The target was a bacterial histidine kinase, or possibly a single domain of one. Its binding site was a largely helical surface on which leucine, isoleucine, methionine and phenylalanine side chains lay among charged and polar ones.

Target sequence: MAFDDLKAELALLINQMENQPEDRHELYLQIRERLNEMRAFGMPLPEDLVKFEEELEAQFKAEEKAAKK

Starting minibinder, 76 residues: PSEEEKEKEEIKEEAKSIVRRKLGDVAPKNIVNSLINYIDSLSGMSLPELLAYLIVIVQLVVTLRYIIKIVIKKNN

In silico complex, binder last:
Amino acid sequence: MAFDDLKAELALLINQMENQPEDRHELYLQIRERLNEMRAFGMPLPEDLVKFEEELEAQFKAEEKAAKK
Amino acid sequence: PSEEEKEKEEIKEEAKSIVRRKLGDVAPKNIVNSLINYIDSLSGMSLPELLAYLIVIVQLVVTLRYIIKIVIKKNN
């Protein structure tokens, strides 16, 4: 049934992301991609989530730049 | 019909459980509550549409957990 397939797919997705490598740039890109997909669904994003993601992005980029220079 | 609606509610509850488990100890409560309310607001769609939304939300949740742990809670 489609329901059982979904539960299996969610479990697989969680397992894959629990094993994500330490590539923080990739993780940030995944967040942006997920937010864009939610916007494409036509449902407004929670404002608190959008602001929180913006704060994480700024902090993450600042740390990444410091590490790379 | 009733079976499909039961399945929709079950998968929404599973997604909310994932949000609570993955973000509940690392993210502010208002963010966790906002995502839970967002999941609850998903209505009037077919089961495949609901699944697509929830997969995206779960992906976001897990990725947020990792970034929050790296940026905010890495040294608690």

All structures and binding outcomes described here were computational predictions, and none was measured experimentally. The starting binder met the target mainly through helix 3, supported by helices 1 and 2. In each round, a script mutated the running best, and the variant was ranked against it.

Round 1 tested E10F+L64R. Binder E10, in helix 1, lay against target F3, and L64, in helix 3, against target I31. For this variant, the predicted affinity declined sharply, and no reliable complex was obtained. Placing a charged arginine against a hydrophobic surface was a plausible cause, although the mutations were not separated.

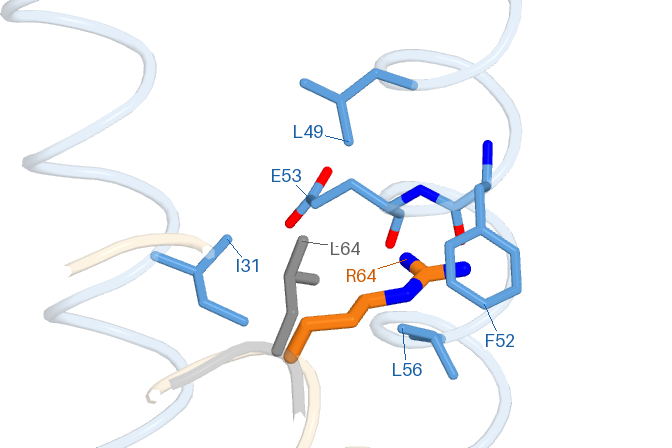
L64R is shown near target I31, L49 and F52, with the variant laid onto the earlier pose, the old side chain gray, the new one orange and target residues blue. Throughout, dashed lines are the polar contacts of just the one model drawn; the text follows the consensus of the predictions, so the two can differ.

Round 2 combined L51V+V58I in helix 3, where L51 touched target L6 and V58 touched target L10 and I14. The effect on computed binding was neutral. V51 still reached target L6, while I58 only grazed target L10, I14 and M17. Both positions remained aliphatic, which may explain the tolerance.

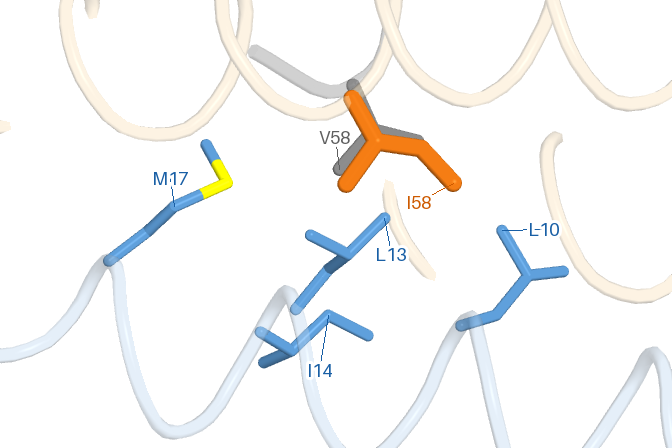
V58I is shown with target L10, L13, I14 and M17.

Round 3 introduced P28M+L51V, altering a loop proline that rested on target F52 and the leucine beside target L6. Predicted binding suffered severely, and the binder could not be placed with confidence. Because L51V had been tolerated in round 2, suspicion fell on losing the proline, whose rigid ring may have shaped the loop.

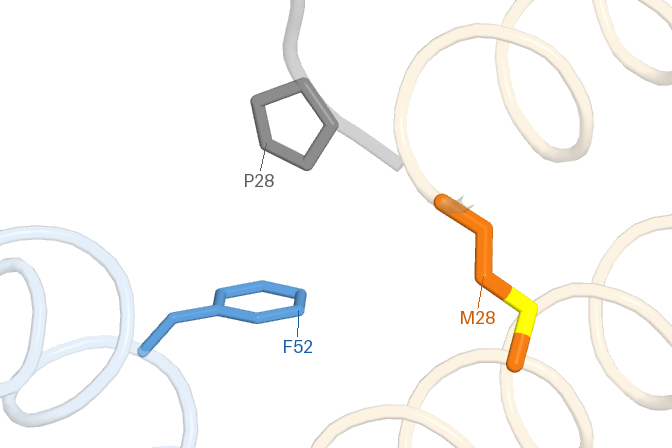
P28M is shown beside target F52, with the variant laid onto the earlier pose.

Round 4 made L60V+I70T in helix 3. L60 had contacted target I31, R34 and L35, and I70 had contacted target R24. In this variant, the modelled interaction was weakened. Both mutations removed hydrophobic surface, but the pose was too uncertain for contacts to explain the result.

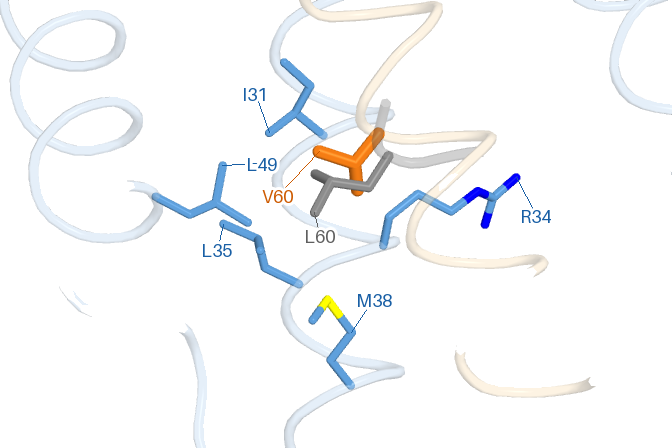
L60V is shown among target I31, R34, L35, M38 and L49.

Round 5 tested L60V+T63Q, changing the same leucine and a helix 3 threonine that touched target L27 and I31. The predicted affinity held steady. V60 lost target I31, whereas Q63 kept the threonine's partners, reached target M17 and R34, and hydrogen-bonded to target Q20 and Q30. The longer glutamine may have offset the shorter valine.

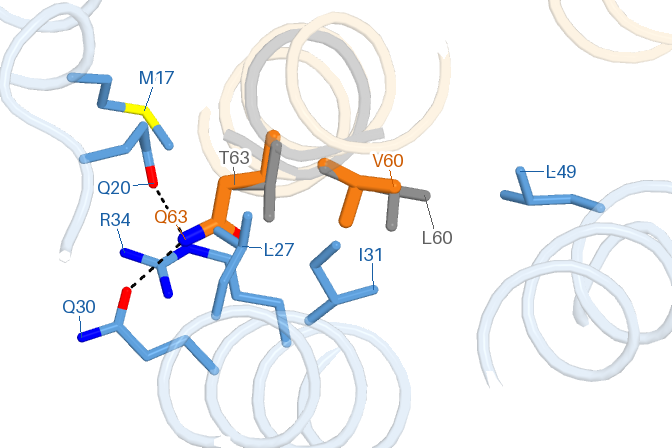
L60V+T63Q is shown with target M17, Q20, L27, Q30, I31 and R34.

Round 6 replaced that threonine alone, beside target L27 and I31, with T63W. The computed effect, judged against the running best, was neutral. The indole additionally covered target M17, Q20 and Q30, while binder I31 lost target D48. The position apparently had room for a large side chain without profiting from it.

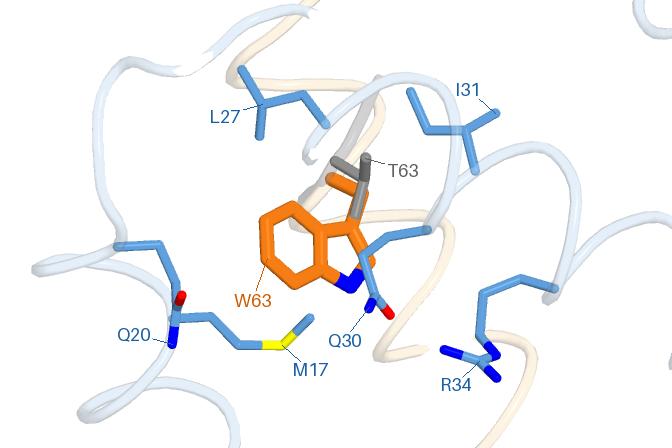
T63W is shown with target M17, Q20, L27, Q30 and I31.

Round 7 paired E10A+V56L. Binder E10 had touched target F3, and V56, in helix 3, had touched target R34, M38 and F41. Predicted binding was essentially unaffected. A10 stayed on target F3, and binder L56 exchanged target R34 for E37 and M43, suggesting that packing had been redistributed with little net gain.

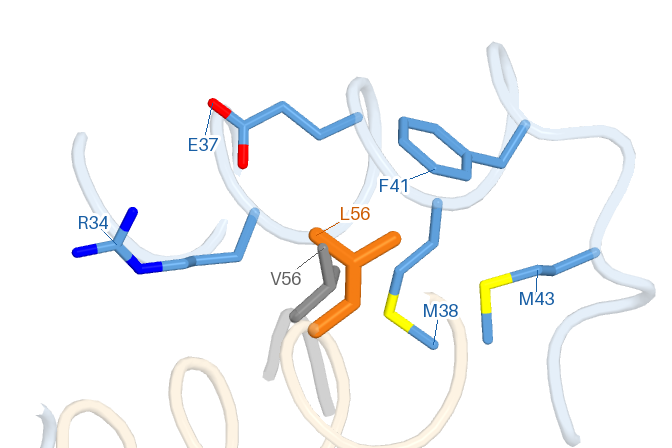
V56L is shown with target R34, E37, M38, F41 and M43.

Round 8 placed E7F in helix 1, where the glutamate had only brushed target F3. The modelled interaction was preserved. F7 settled against target A2, F3 and L6, a reasonable hydrophobic match, but contacts so near the end of the target chain may have contributed little.

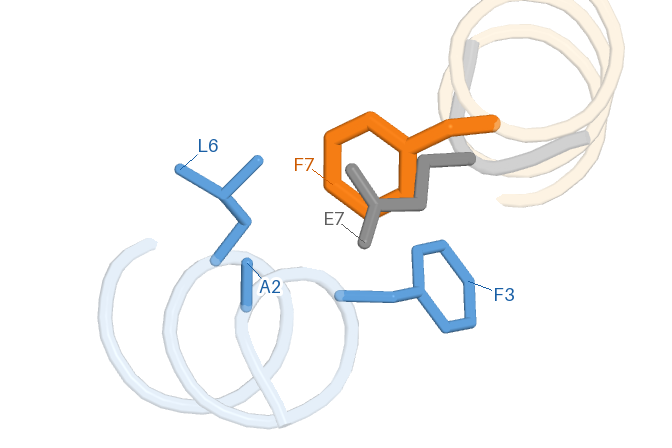
E7F is shown with target A2, F3 and L6.

Round 9 tested I70K, at the isoleucine that leaned on target R24. For this variant, the expected affinity held steady. K70 retained that contact and formed a salt bridge with target E22, while binder Y53 lost its hydrogen bond to the backbone of target F41. The gain and loss may have cancelled.

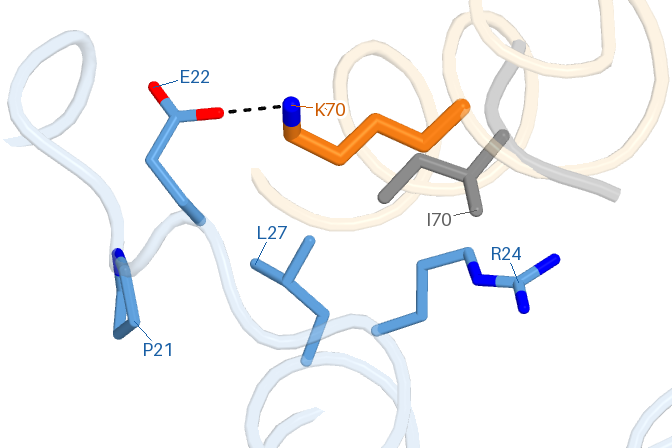
I70K is shown with target P21, E22, R24 and L27.

Round 10 introduced I18R+I67V. I18, in helix 1, had packed against target I14, and I67, in helix 3, against target L27, I31 and L56. The effect on predicted binding was a reduction, and no dependable pose emerged. Either a charge beside target I14 or reduced bulk at position 67 could have been responsible.

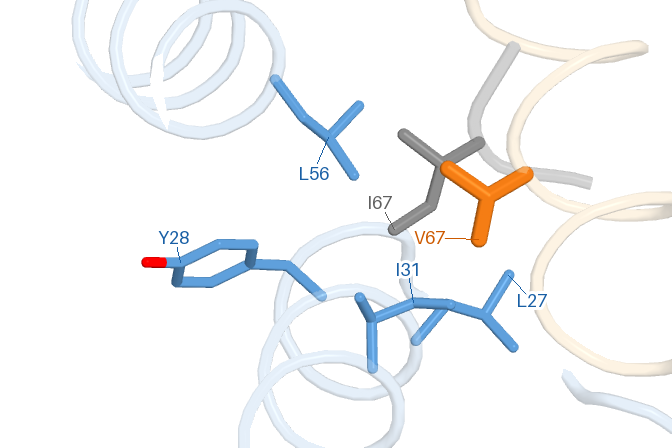
I67V is shown with target L27, Y28, I31 and L56.

Round 11, still working from the starting design, made I67Y at the isoleucine facing target L27, I31 and L56. Predicted binding improved, and the variant became the running best. Y67 kept those partners and extended to target R24 and F60. Elsewhere, binder I18, L47 and V58 gained contacts, while I68 left target F52. The aromatic ring probably filled this broad, mostly hydrophobic patch more completely than isoleucine had.

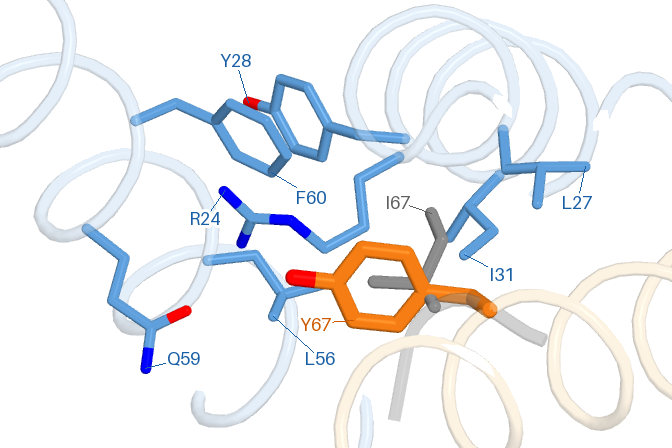
I67Y is shown with target R24, L27, I31, L56 and F60.

Round 12 tested E7R+Y67Q. E7 had scarcely reached target M1 and F3, whereas Y67 spanned the patch just described. In this variant, the modelled interaction was greatly weakened. R7 lay against target F3, but Q67 retained only target I31. Exchanging the ring for a smaller polar side chain was the likelier cause, though E7R was not tested alone.

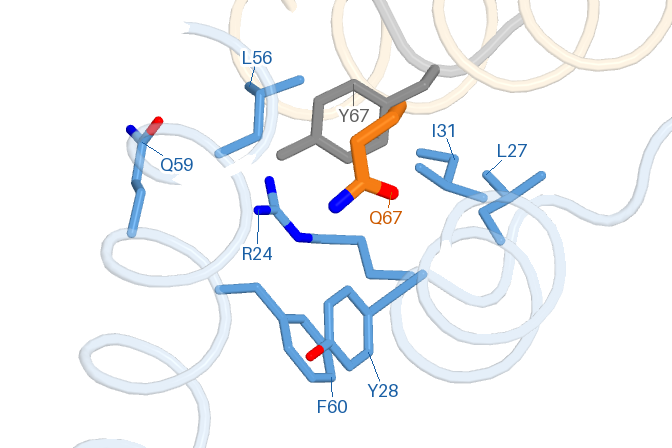
Y67Q is shown with target R24, L27, I31, L56 and F60.

Round 13 combined E10Y+Q59M. Binder E10 touched target F3, and binder Q59, in helix 3, lay against target L13, M17 and R34, hydrogen-bonding to the arginine. The predicted affinity declined. Both new residues kept their packing partners, but the hydrogen bond disappeared, as did contacts made by binder I11, L47 and V58. The glutamine amide may therefore have mattered, although a cost from Y10 could not be excluded.

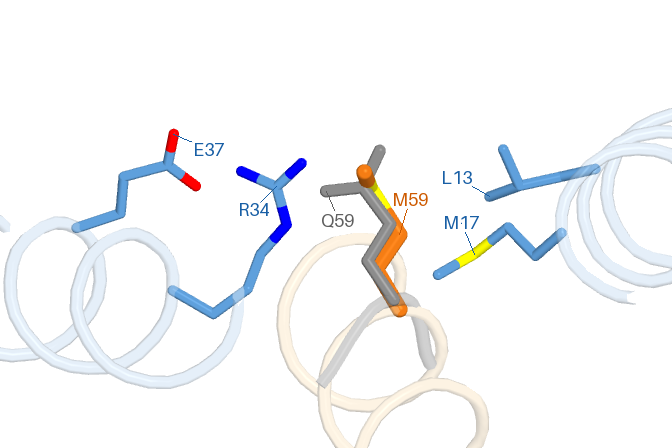
Q59M is shown with target L13, M17, R34 and E37.

Round 14 made V71K near the end of helix 3, where the valine now only skimmed target R24. The effect on computed binding was neutral. K71 made similarly marginal contact with target Q59, consistent with a position at the edge of the interface.

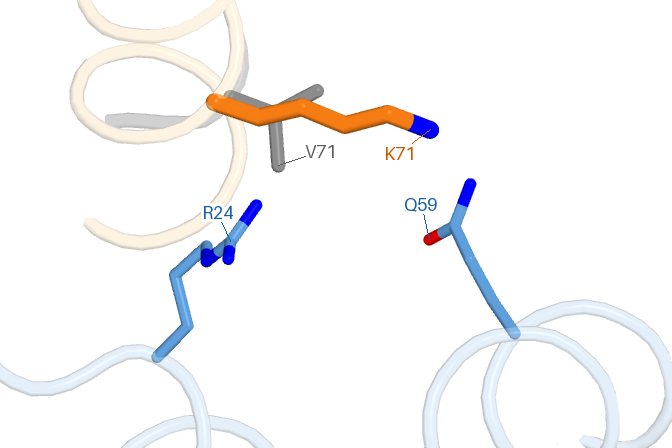
V71K is shown with target R24 and Q59.

Round 15 introduced E10L+Y66K. E10 still touched target F3, while Y66, in helix 3, lay against target E18, Q20 and L27 and hydrogen-bonded to the E18 backbone. Predicted binding improved, and both mutations were carried forward. Binder L10 remained on target F3, and binder K66 kept target L27 and bonded to the backbone of target M17. Binder K22 also regained a salt bridge with target E18. Leucine plausibly suited the phenyl ring, and lysine the acidic neighbourhood, but their contributions were not separated.

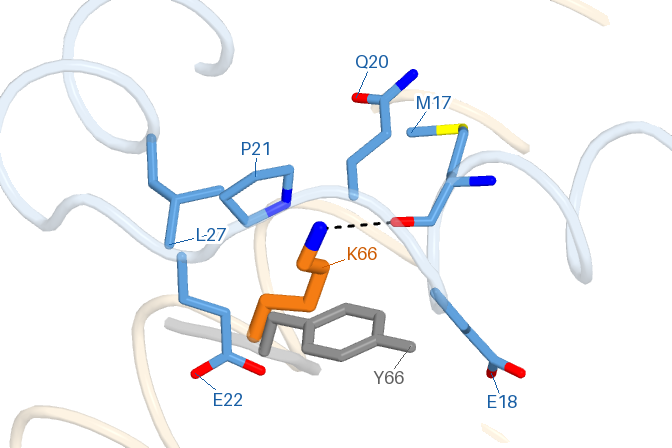
Y66K is shown with target M17, E18, Q20, E22 and L27.

Round 16 tested Y53L+V56I in helix 3. Both old residues contacted target F41, and V56 also met target R34. The modelled interaction was preserved, and the running best was retained. L53 added target M38 and I56 added target E37, but binder L60 lost target M38, so the changes may have amounted to an even exchange.

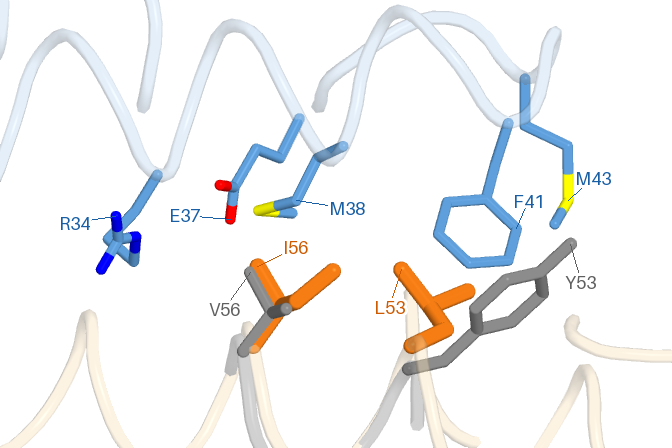
Y53L+V56I is shown with target R34, E37, M38, F41 and M43.

Round 17 made I55V, shortening a helix 3 residue that lightly touched target L10 and L13. The predicted affinity held steady. Valine made the same faint contacts, suggesting that the deleted carbon had done little at the interface.

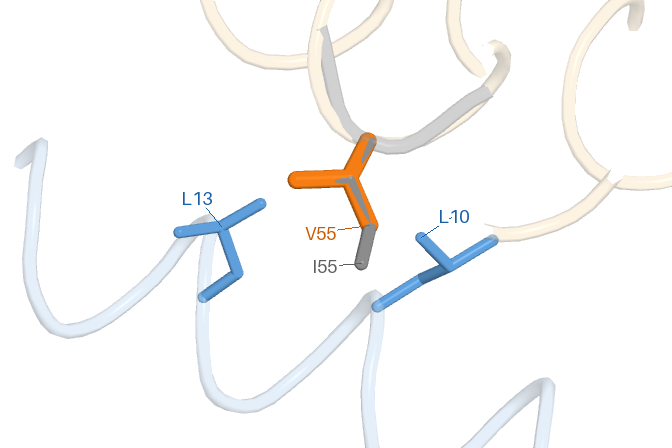
I55V is shown with target L10 and L13.

Round 18 paired Y53L+K74E. Y53 rested on target F41, and K74, at the end of helix 3, held its positive charge close to target R24. The predicted effect, judged against the running best, was an improvement, and both mutations were kept. L53 again contacted target M38 and F41, while E74 packed against target R24 and formed a salt bridge with it. Since Y53L had brought no gain alongside V56I, turning repulsion into attraction was the likelier explanation, although K74E was not isolated.

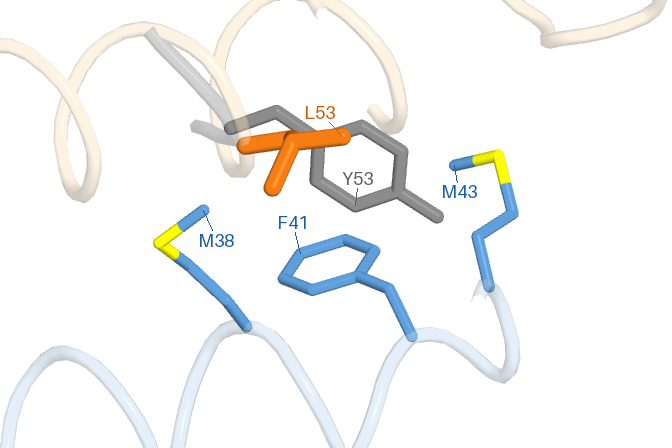
Y53L is shown with target M38, F41 and M43.

Round 19 tested E49Q+V56L in helix 3. E49 had only grazed target F41, and V56 had lain against target R34 and E37. Predicted binding suffered, and the variant was set aside. Q49 remained peripheral, while binder L56 left target R34 and gained M38 and F41. A similar shift had been tolerated in round 7, so the contacts did not explain the decline.

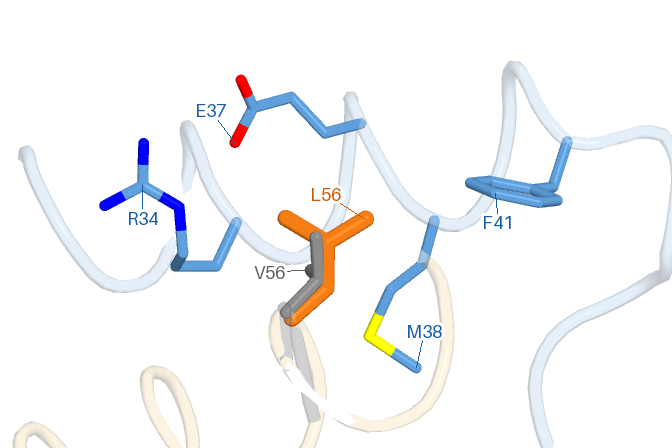
V56L is shown with target R34, E37, M38 and F41.

The best design overall came from round 18 and carried E10L+Y53L+Y66K+I67Y+K74E. Its predicted binding ranked far above that of the starting design, and its interface was modelled with confidence.

Final sequence: PSEEEKEKELIKEEAKSIVRRKLGDVAPKNIVNSLINYIDSLSGMSLPELLALLIVIVQLVVTLRKYIKIVIKENN

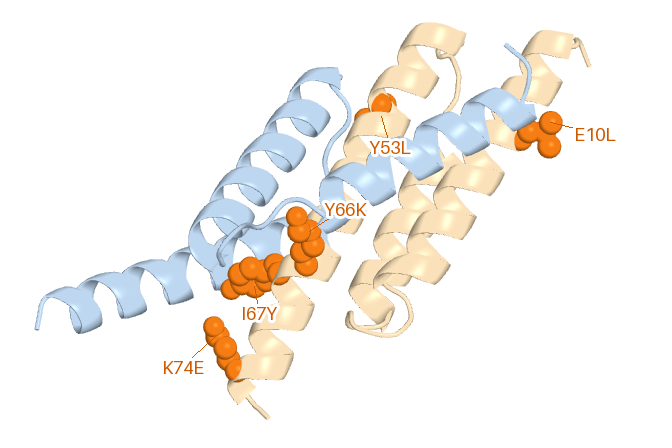
The whole final complex is shown with the target pale blue, the binder pale orange and the side chains that differ from the start as orange spheres.

Taken together, the predictions favored a binder that laid a largely hydrophobic helix 3 across the target. The clearest preference, and the only gain traced to a single mutation, was for tyrosine at binder position 67, spanning target R24, L27, I31, L56 and F60. Binder L60 and L64 packed around target I31, L53 met target M38 and F41, and the aliphatic residues at positions 10, 11 and 18 covered target F3, L6, L10 and I14. Around this core, the favored designs offered complementary polar groups: glutamine at 59 for target R34, lysines at 22 and 66 for target E18 and E22, and glutamate at 74 for target R24. Support for these came only from modelled contacts and paired mutations.

The predictions argued against arginine at the hydrophobic binder positions 18 and 64, valine or glutamine at 67, and the loss of P28 or Q59, although each was tested with a second mutation. The pairs L60V+I70T and E49Q+V56L were also disfavored. Larger side chains at positions 7 and 63 added contacts without a predicted benefit, so extra bulk appeared useful only in particular places, such as the hydrophobic patch facing position 67.